Scientist: The target is an HMA domain-containing protein from a Sphingobacteriales bacterium: MLEIFKTDVTNKEQASSIICLLNQHIPHCKVNFDLHDCDKILRVTGDSIPVNTIIKLISANGITCIQLN

The starting binder is a nanobody, numbered sequentially along its chain: EVQLQASGGGLVQPGGSLRLSCAASGITSKILFTSWYRQAPGKQREVVATIFVNGGTFYQDSVEGRFTISRDMAKNTVYLQMNSLKPEDTAVYFCNAVVFGPPLKPYWGQGTQVTVSS

How does it sit?

Colleague: It lies against a helical surface. The binder's F33 covers the target's C20 and L21, while F52 and F58 in CDR2 rest on a patch including target L21, H25, L57 and A60. Binder Y37 and N96 hydrogen-bond to target Q24, binder T50 to target H25, and binder E64 forms a salt bridge with target K56. All structures and outcomes here are computed predictions, with no binding measurements behind them.

Scientist: What do N54D and N96Q do to the binder?

Colleague: N54 in CDR2 hydrogen-bonds to the backbone of target A60, and N96 in CDR3 to target Q24. Predicted affinity falls sharply, and no reliable pose emerges. Aspartate cannot donate a hydrogen bond as asparagine does, and glutamine may be too long, so either could be responsible.

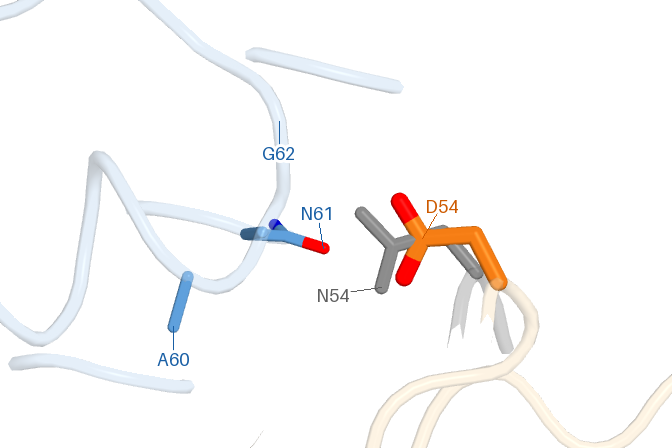
Binder replacement N54D beside target A60, N61 and G62, with the old side chain gray, the new one orange and target residues blue. In every panel, a dashed line is a polar contact in that particular model; a bond that most other predictions lack is treated as absent in the text.

Scientist: What about F33W, L104V and P106Q?

Colleague: F33 in CDR1 covers target C20 and L21. In CDR3, L104 touches target S16 and S17, and P106 grazes Q24. This mutant is predicted to bind better and becomes the parent sequence. W33 additionally reaches target S17, Q24 and N61, hydrogen-bonding to Q24. V104 keeps only S17, while Q106 meets target C20 and also bonds to Q24. Broader packing and more partners for that amide probably help, though the replacements' shares cannot be separated.

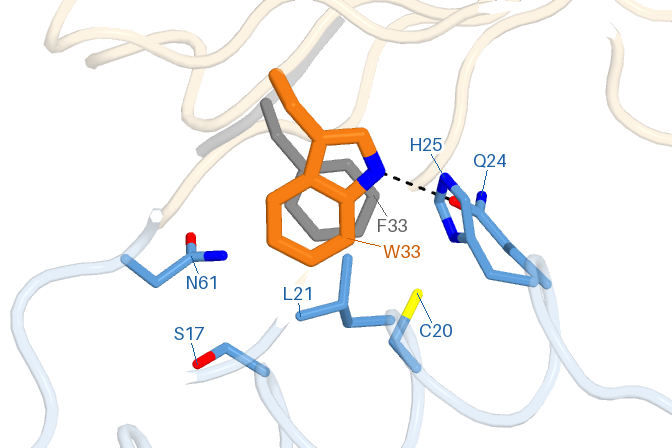
F33W among target S17, C20, L21, Q24 and N61.

Scientist: How do W33I, N54V and P103D compare with that?

Colleague: W33 spans the target surface around L21 and Q24, N54 bonds to the target's A60 backbone, and P103 has no lasting contact. Predicted binding is greatly reduced, with no dependable placement. Isoleucine and valine lack side-chain hydrogen-bond donors, and isoleucine covers less than tryptophan, so two anchors may be lost together.

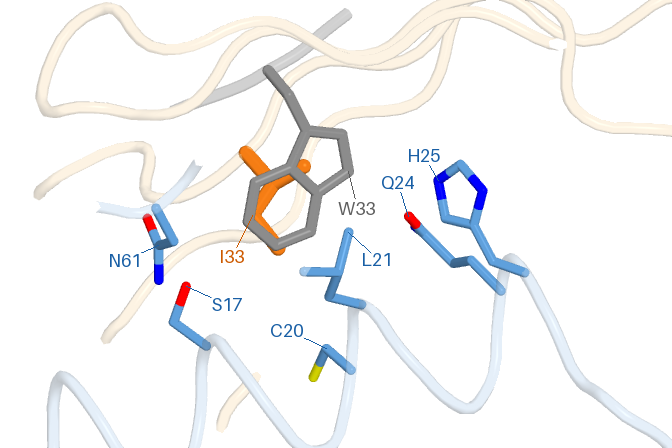
W33I with target S17, C20, L21 and Q24.

Scientist: And W33Y with F58P and F100K?

Colleague: W33 bonds to target Q24, F58 lies against target H25, T53 and L57, and F100 in CDR3 touches target E13. Predicted affinity is lower. Y33 bonds to the target backbone at S17 and L21 instead of Q24, P58 touches only L57 and A60, and binder T50 stops packing against H25. Target E13 gains a salt bridge from K100 and a hydrogen bond from the binder's G101 backbone, apparently too little compensation.

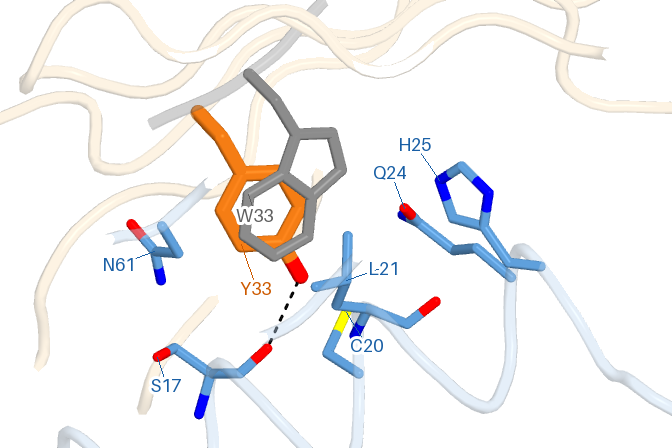
W33Y beside target S17, L21 and Q24.

Scientist: What happens with F52W, F58R and P102Y?

Colleague: F52 sits against target L21, A60 and N61, F58 covers H25, T53 and L57, and P102 in CDR3 brushes target E13. The mutant is predicted to bind far worse and cannot be placed with confidence. Tryptophan may crowd its site, while arginine puts charge against a partly hydrophobic patch.

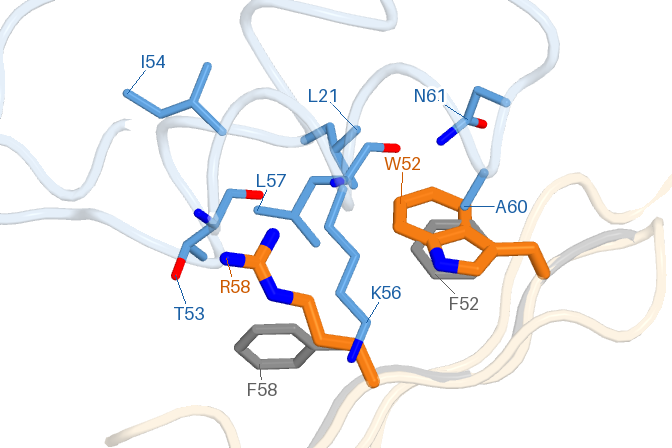
F52W and F58R overlaid on the parent pose, near target L21, K56, L57 and A60.

Scientist: Suppose the replacements are S35G and N96V.

Colleague: S35 in CDR1 only skims target Q24 and H25, while N96 bonds to Q24. Predicted affinity falls steeply. Neither new residue holds a contact, and the binder also loses W33's bond to Q24, N54's bond to A60 and T50's packing against H25. That suggests the polar arrangement around Q24 supports the wider interface, although glycine could also loosen the binder's strand.

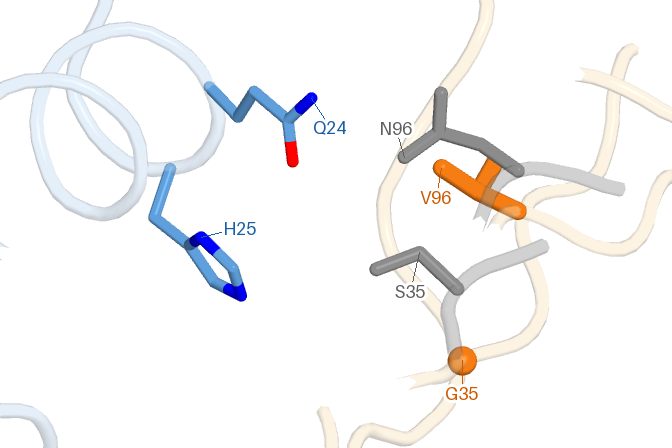
N96V and S35G near target Q24 and H25.

Scientist: What of F52N, P102L and P103A?

Colleague: F52 contacts target L21, A60 and N61, whereas P102 hardly reaches target E13 and P103 has no regular partner. These replacements are expected to reduce affinity greatly, and the pose is uncertain. Small, polar asparagine probably cannot replace the ring's packing, and removing both prolines may make CDR3 floppier.

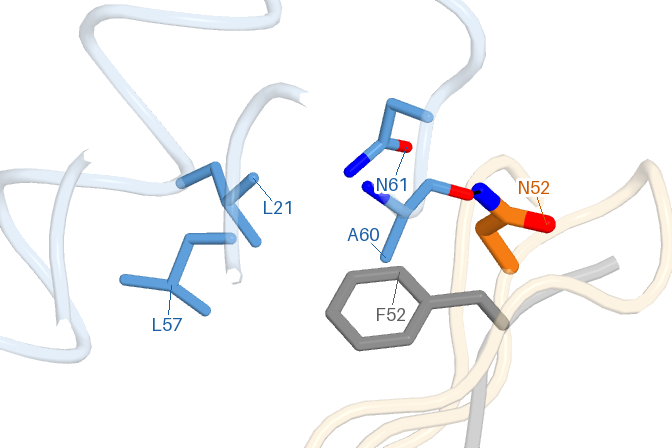
F52N facing target L21, L57, A60 and N61.

Scientist: How does the mutant with K30R and F58I fare?

Colleague: K30 in CDR1 has no steady partner, and F58 rests on target H25, T53 and L57. It is predicted to bind worse. R30 stays out of the interface, while I58 touches target K56 and L57 but misses H25 and T53. Hydrophobicity alone seems insufficient here, and the flat ring's reach probably matters.

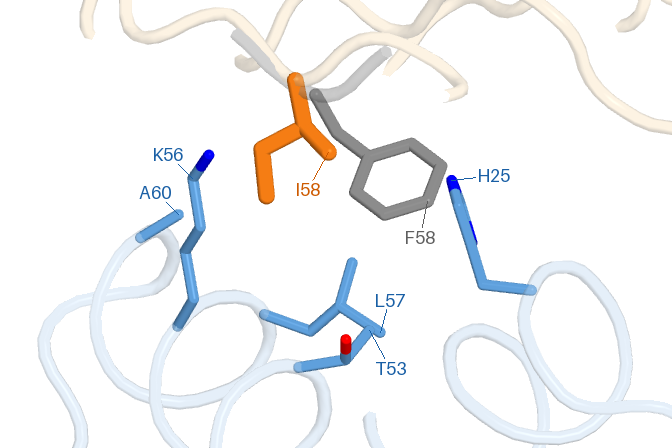
F58I with target H25, T53, K56 and L57.

Scientist: And S35R, F100L and V104A?

Colleague: S35 lies just within reach of target Q24 and H25, F100 meets target E13, and V104 meets target S17. Predicted affinity is much lower, with no trustworthy pose. Arginine may not fit where serine does, and the smaller CDR3 side chains may give up packing.

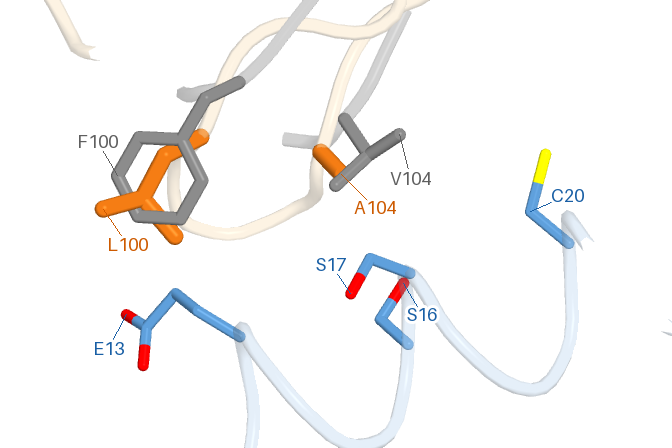
V104A and F100L near target E13, S16, S17 and C20.

Scientist: What comes of pairing T50N with F52Y?

Colleague: T50 in CDR2 both touches and hydrogen-bonds to target H25, and F52 nestles against L21, A60 and N61. Predicted binding is strongly reduced, leaving the contacts unresolved. Both replacements look modest, but tyrosine's hydroxyl could be buried without a partner, and asparagine may meet H25 at a poorer angle.

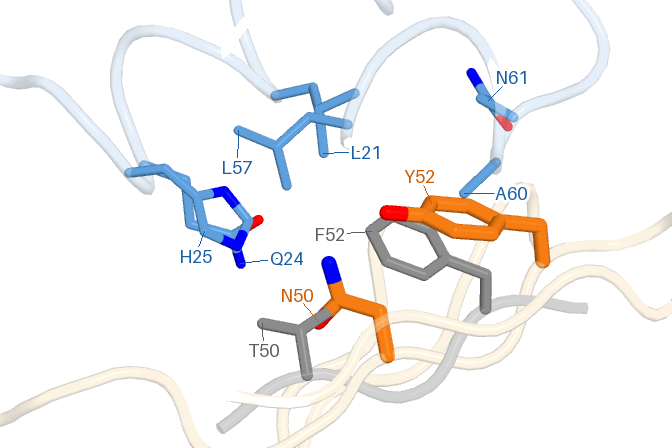
F52Y and T50N beside target L21, H25, A60 and N61.

Scientist: What if S35R comes with F58Y?

Colleague: S35 lightly contacts target Q24 and H25, and F58 covers H25, T53 and L57. This mutant is predicted to bind far worse, without a convincing pose. Both mutants carrying R35 behave this way, which suggests crowding there, but neither isolates it, and tyrosine may contribute.

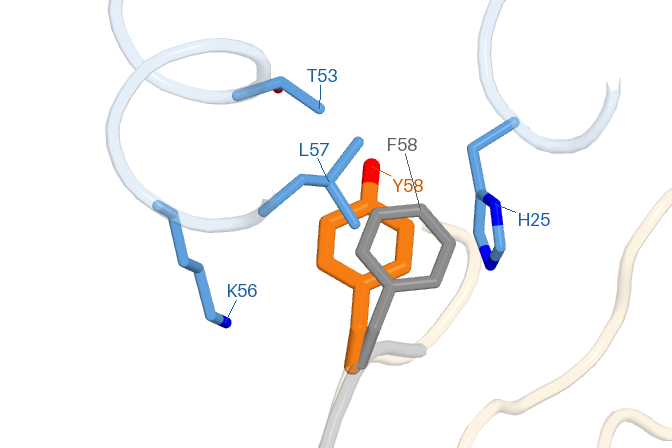
F58Y overlaid on the parent pose, with target H25, T53, K56 and L57.

Scientist: How about T34M, F58I and G101R?

Colleague: T34 in CDR1 has no persistent contact, F58 spans the same target patch, and G101 grazes target E13. Predicted affinity falls. Neither M34 nor R101 engages the target, although V104 gains target C20. I58 again contacts only K56 and L57, strengthening the inference that losing the ring is costly.

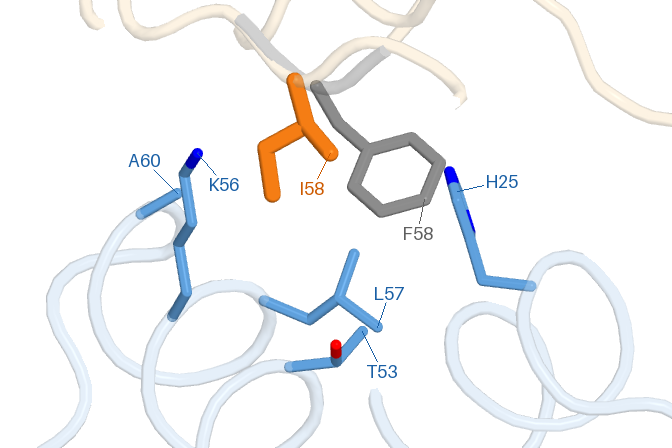
F58I among target H25, T53, K56, L57 and A60.

Scientist: What do F52K and F58R do together?

Colleague: The two phenylalanines cover the target patch around L21, L57 and A60. Predicted affinity is far lower, and no clear binding arrangement appears. Burying charges against these nonpolar side chains would cost hydration, and nearby target K56 could repel them.

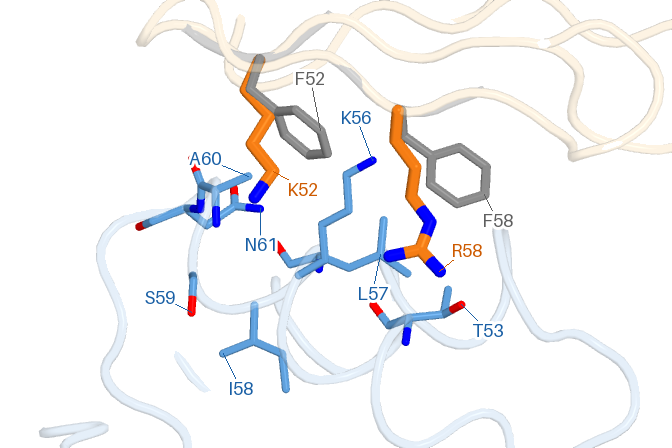
F58R and F52K overlaid on the parent pose, near target T53, K56, L57 and A60.

Scientist: And W33V with N96Y?

Colleague: Both original residues hydrogen-bond to target Q24, and W33 also packs broadly along its helix. The pair is expected to reduce affinity severely, with no reliable pose to inspect. Valine probably leaves a gap, while tyrosine may be too bulky for asparagine's place.

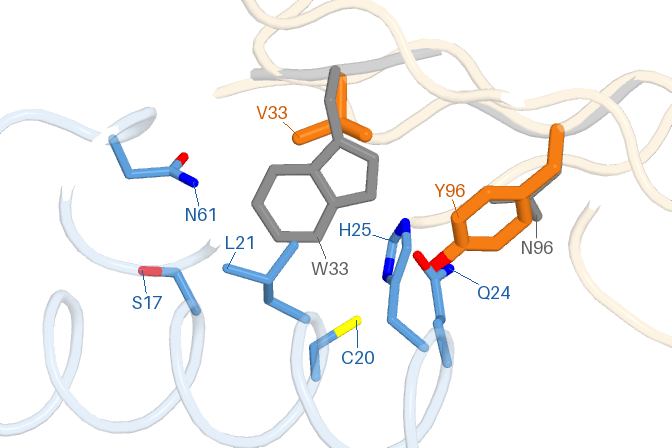
W33V and N96Y overlaid on the parent pose, beside target C20, L21, Q24 and H25.

Scientist: What is the effect of S29G and K30R?

Colleague: Neither CDR1 residue contacts the target consistently. Predicted affinity rises, and this mutant becomes the parent sequence. G29 and R30 also lack steady contacts. Elsewhere, V104 gains packing against target C20 and Q106 against target Q24, while framework Y37 loses its bond to Q24. The loop may settle differently, but the contacts do not clearly explain the gain.

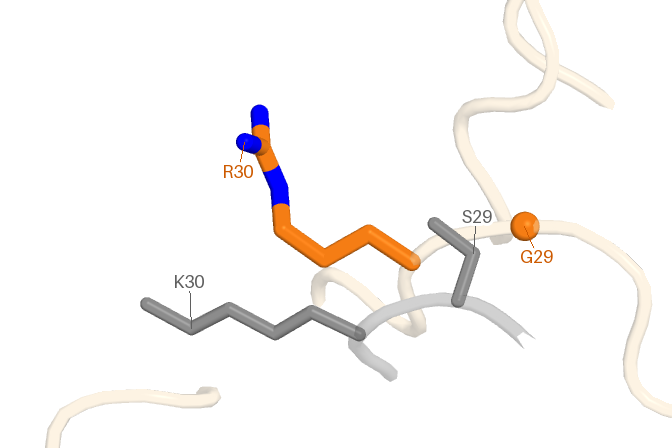
S29G and K30R, with no target residue close enough to draw.

Scientist: From there, what about F58V, P102R and K105R?

Colleague: F58 now touches target H25, T53, K56 and L57, while P102 and K105 have no stable partners. Predicted binding is reduced. R102 forms a salt bridge with target E13, and R105 stays unengaged. V58 retains only L57, and packing is lost between T50 and target H25 and between Q106 and target Q24. The missing ring probably outweighs the new charge pair.

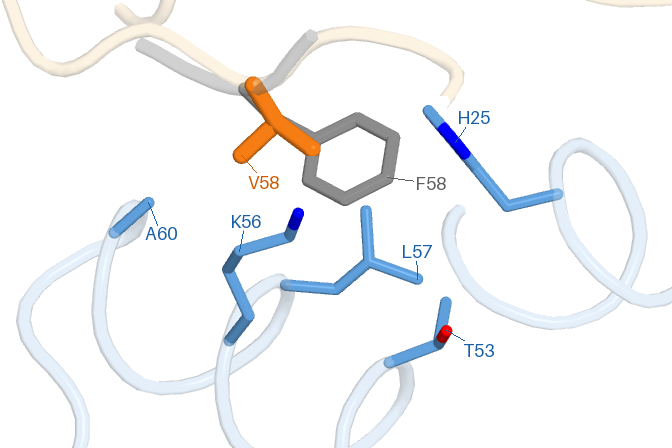
F58V beside target H25, T53, K56 and L57.

Scientist: How do T50H, T57F and F100I fare?

Colleague: T50 bonds to target H25, T57 in CDR2 brushes target A60, and F100 leans on target E13. Predicted binding is essentially unchanged, so the parent sequence stays. H50 keeps the H25 bond and touches target L21, F57 still only brushes A60, and I100 still meets E13. Framework Y37 and V47 gain contact with target Q24. Each replacement seems to preserve its predecessor's main role, though opposing effects could cancel.

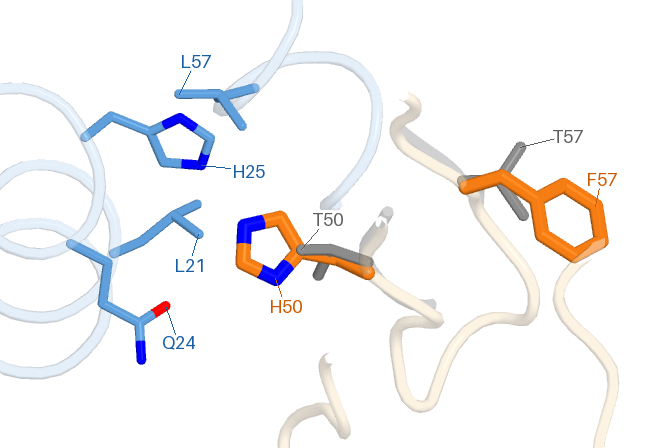
T50H and T57F with target L21, Q24, H25 and L57.

Scientist: What happens with I31V, V53A and P102R?

Colleague: These sit in CDR1, CDR2 and CDR3 respectively, and none of the old residues holds a target contact. Predicted affinity is higher, making this the parent sequence. V31 and A53 remain off the interface, while R102 lies against target E13 and forms a salt bridge with it. Q106 loses its packing against target Q24. The charge pair, now with F58 intact, is the likeliest benefit, though it is not isolated.

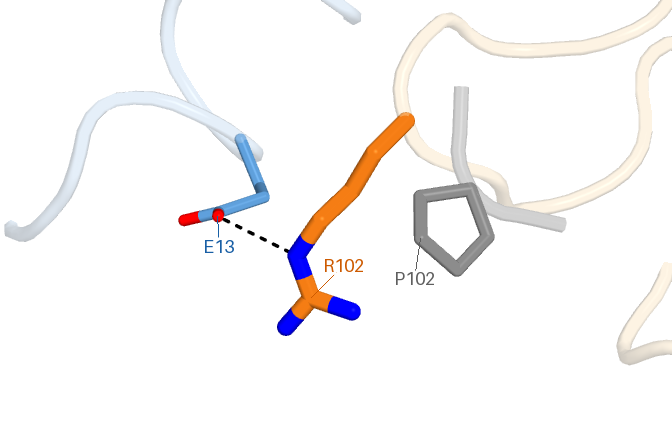
P102R next to target E13.

Scientist: And G56A, N96S and V104Y?

Colleague: G56 in CDR2 skims target A60, N96 bonds to target Q24, and V104 touches target S17 and C20. The mutant is predicted to bind far worse. A56 still only skims A60, Y104 adds target S16, and binder V47 and F52 gain some packing. However, S96 loses Q24, W33 stops packing against S17 and Q24, and E64's salt bridge to target K56 disappears. Serine may be too short, or the bulky tyrosine may shift the binder.

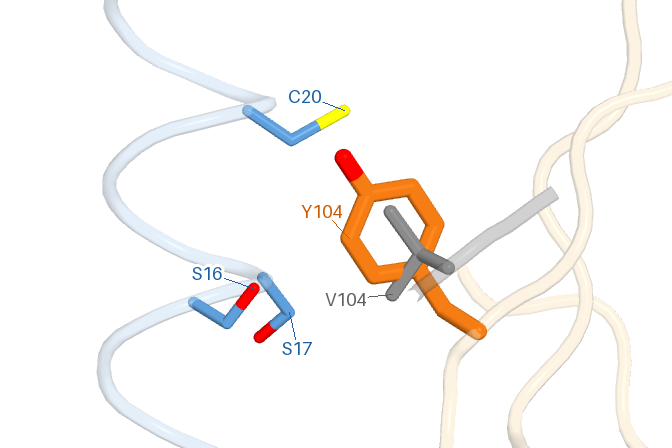
V104Y against target S16, S17 and C20.

Scientist: Which design comes out best overall?

Colleague: The one carrying S29G, K30R, I31V, F33W, V53A, P102R, L104V and P106Q. It is predicted to bind far better than the start, with a confidently modelled interface. Its sequence is: EVQLQASGGGLVQPGGSLRLSCAASGITGRVLWTSWYRQAPGKQREVVATIFANGGTFYQDSVEGRFTISRDMAKNTVYLQMNSLKPEDTAVYFCNAVVFGRPVKQYWGQGTQVTVSS

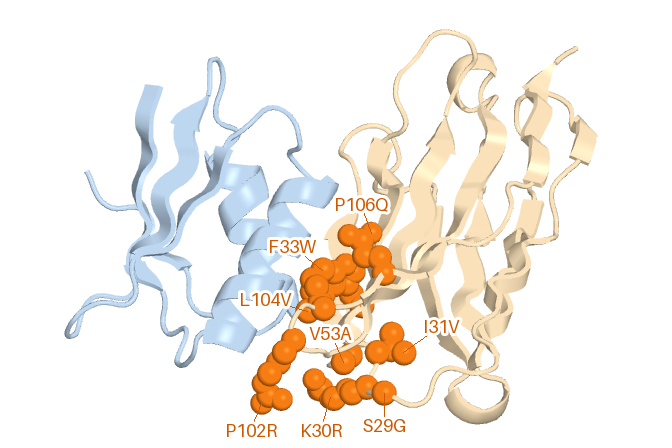
The whole final complex, with the target pale blue, the binder pale orange and side chains that differ from the start as orange spheres.

Scientist: So what does this target want from a binder?

Colleague: The predictions favor aromatic packing around well-placed hydrogen bonds, although every mutant combines replacements, so individual roles remain inferences. Tryptophan at binder position 33 covers the target's helix from S17 to Q24, and phenylalanines at 52 and 58 cover the patch around target L21, L57 and A60. Target Q24 takes hydrogen bonds from binder W33, N96 and Q106. Position 50 appears to need a hydrogen-bonding partner for target H25, such as threonine or histidine, and position 54 a donor for the A60 backbone. At the edges, binder E64 and R102 complement target K56 and E13.

The predictions disfavor shrinking or charging the three aromatic positions, replacing N54 or N96, and putting arginine at 35. Even mutants with other aromatics at 52 or 58 have much lower predicted affinity, and a new salt bridge at the rim is not expected to repay lost packing at the center.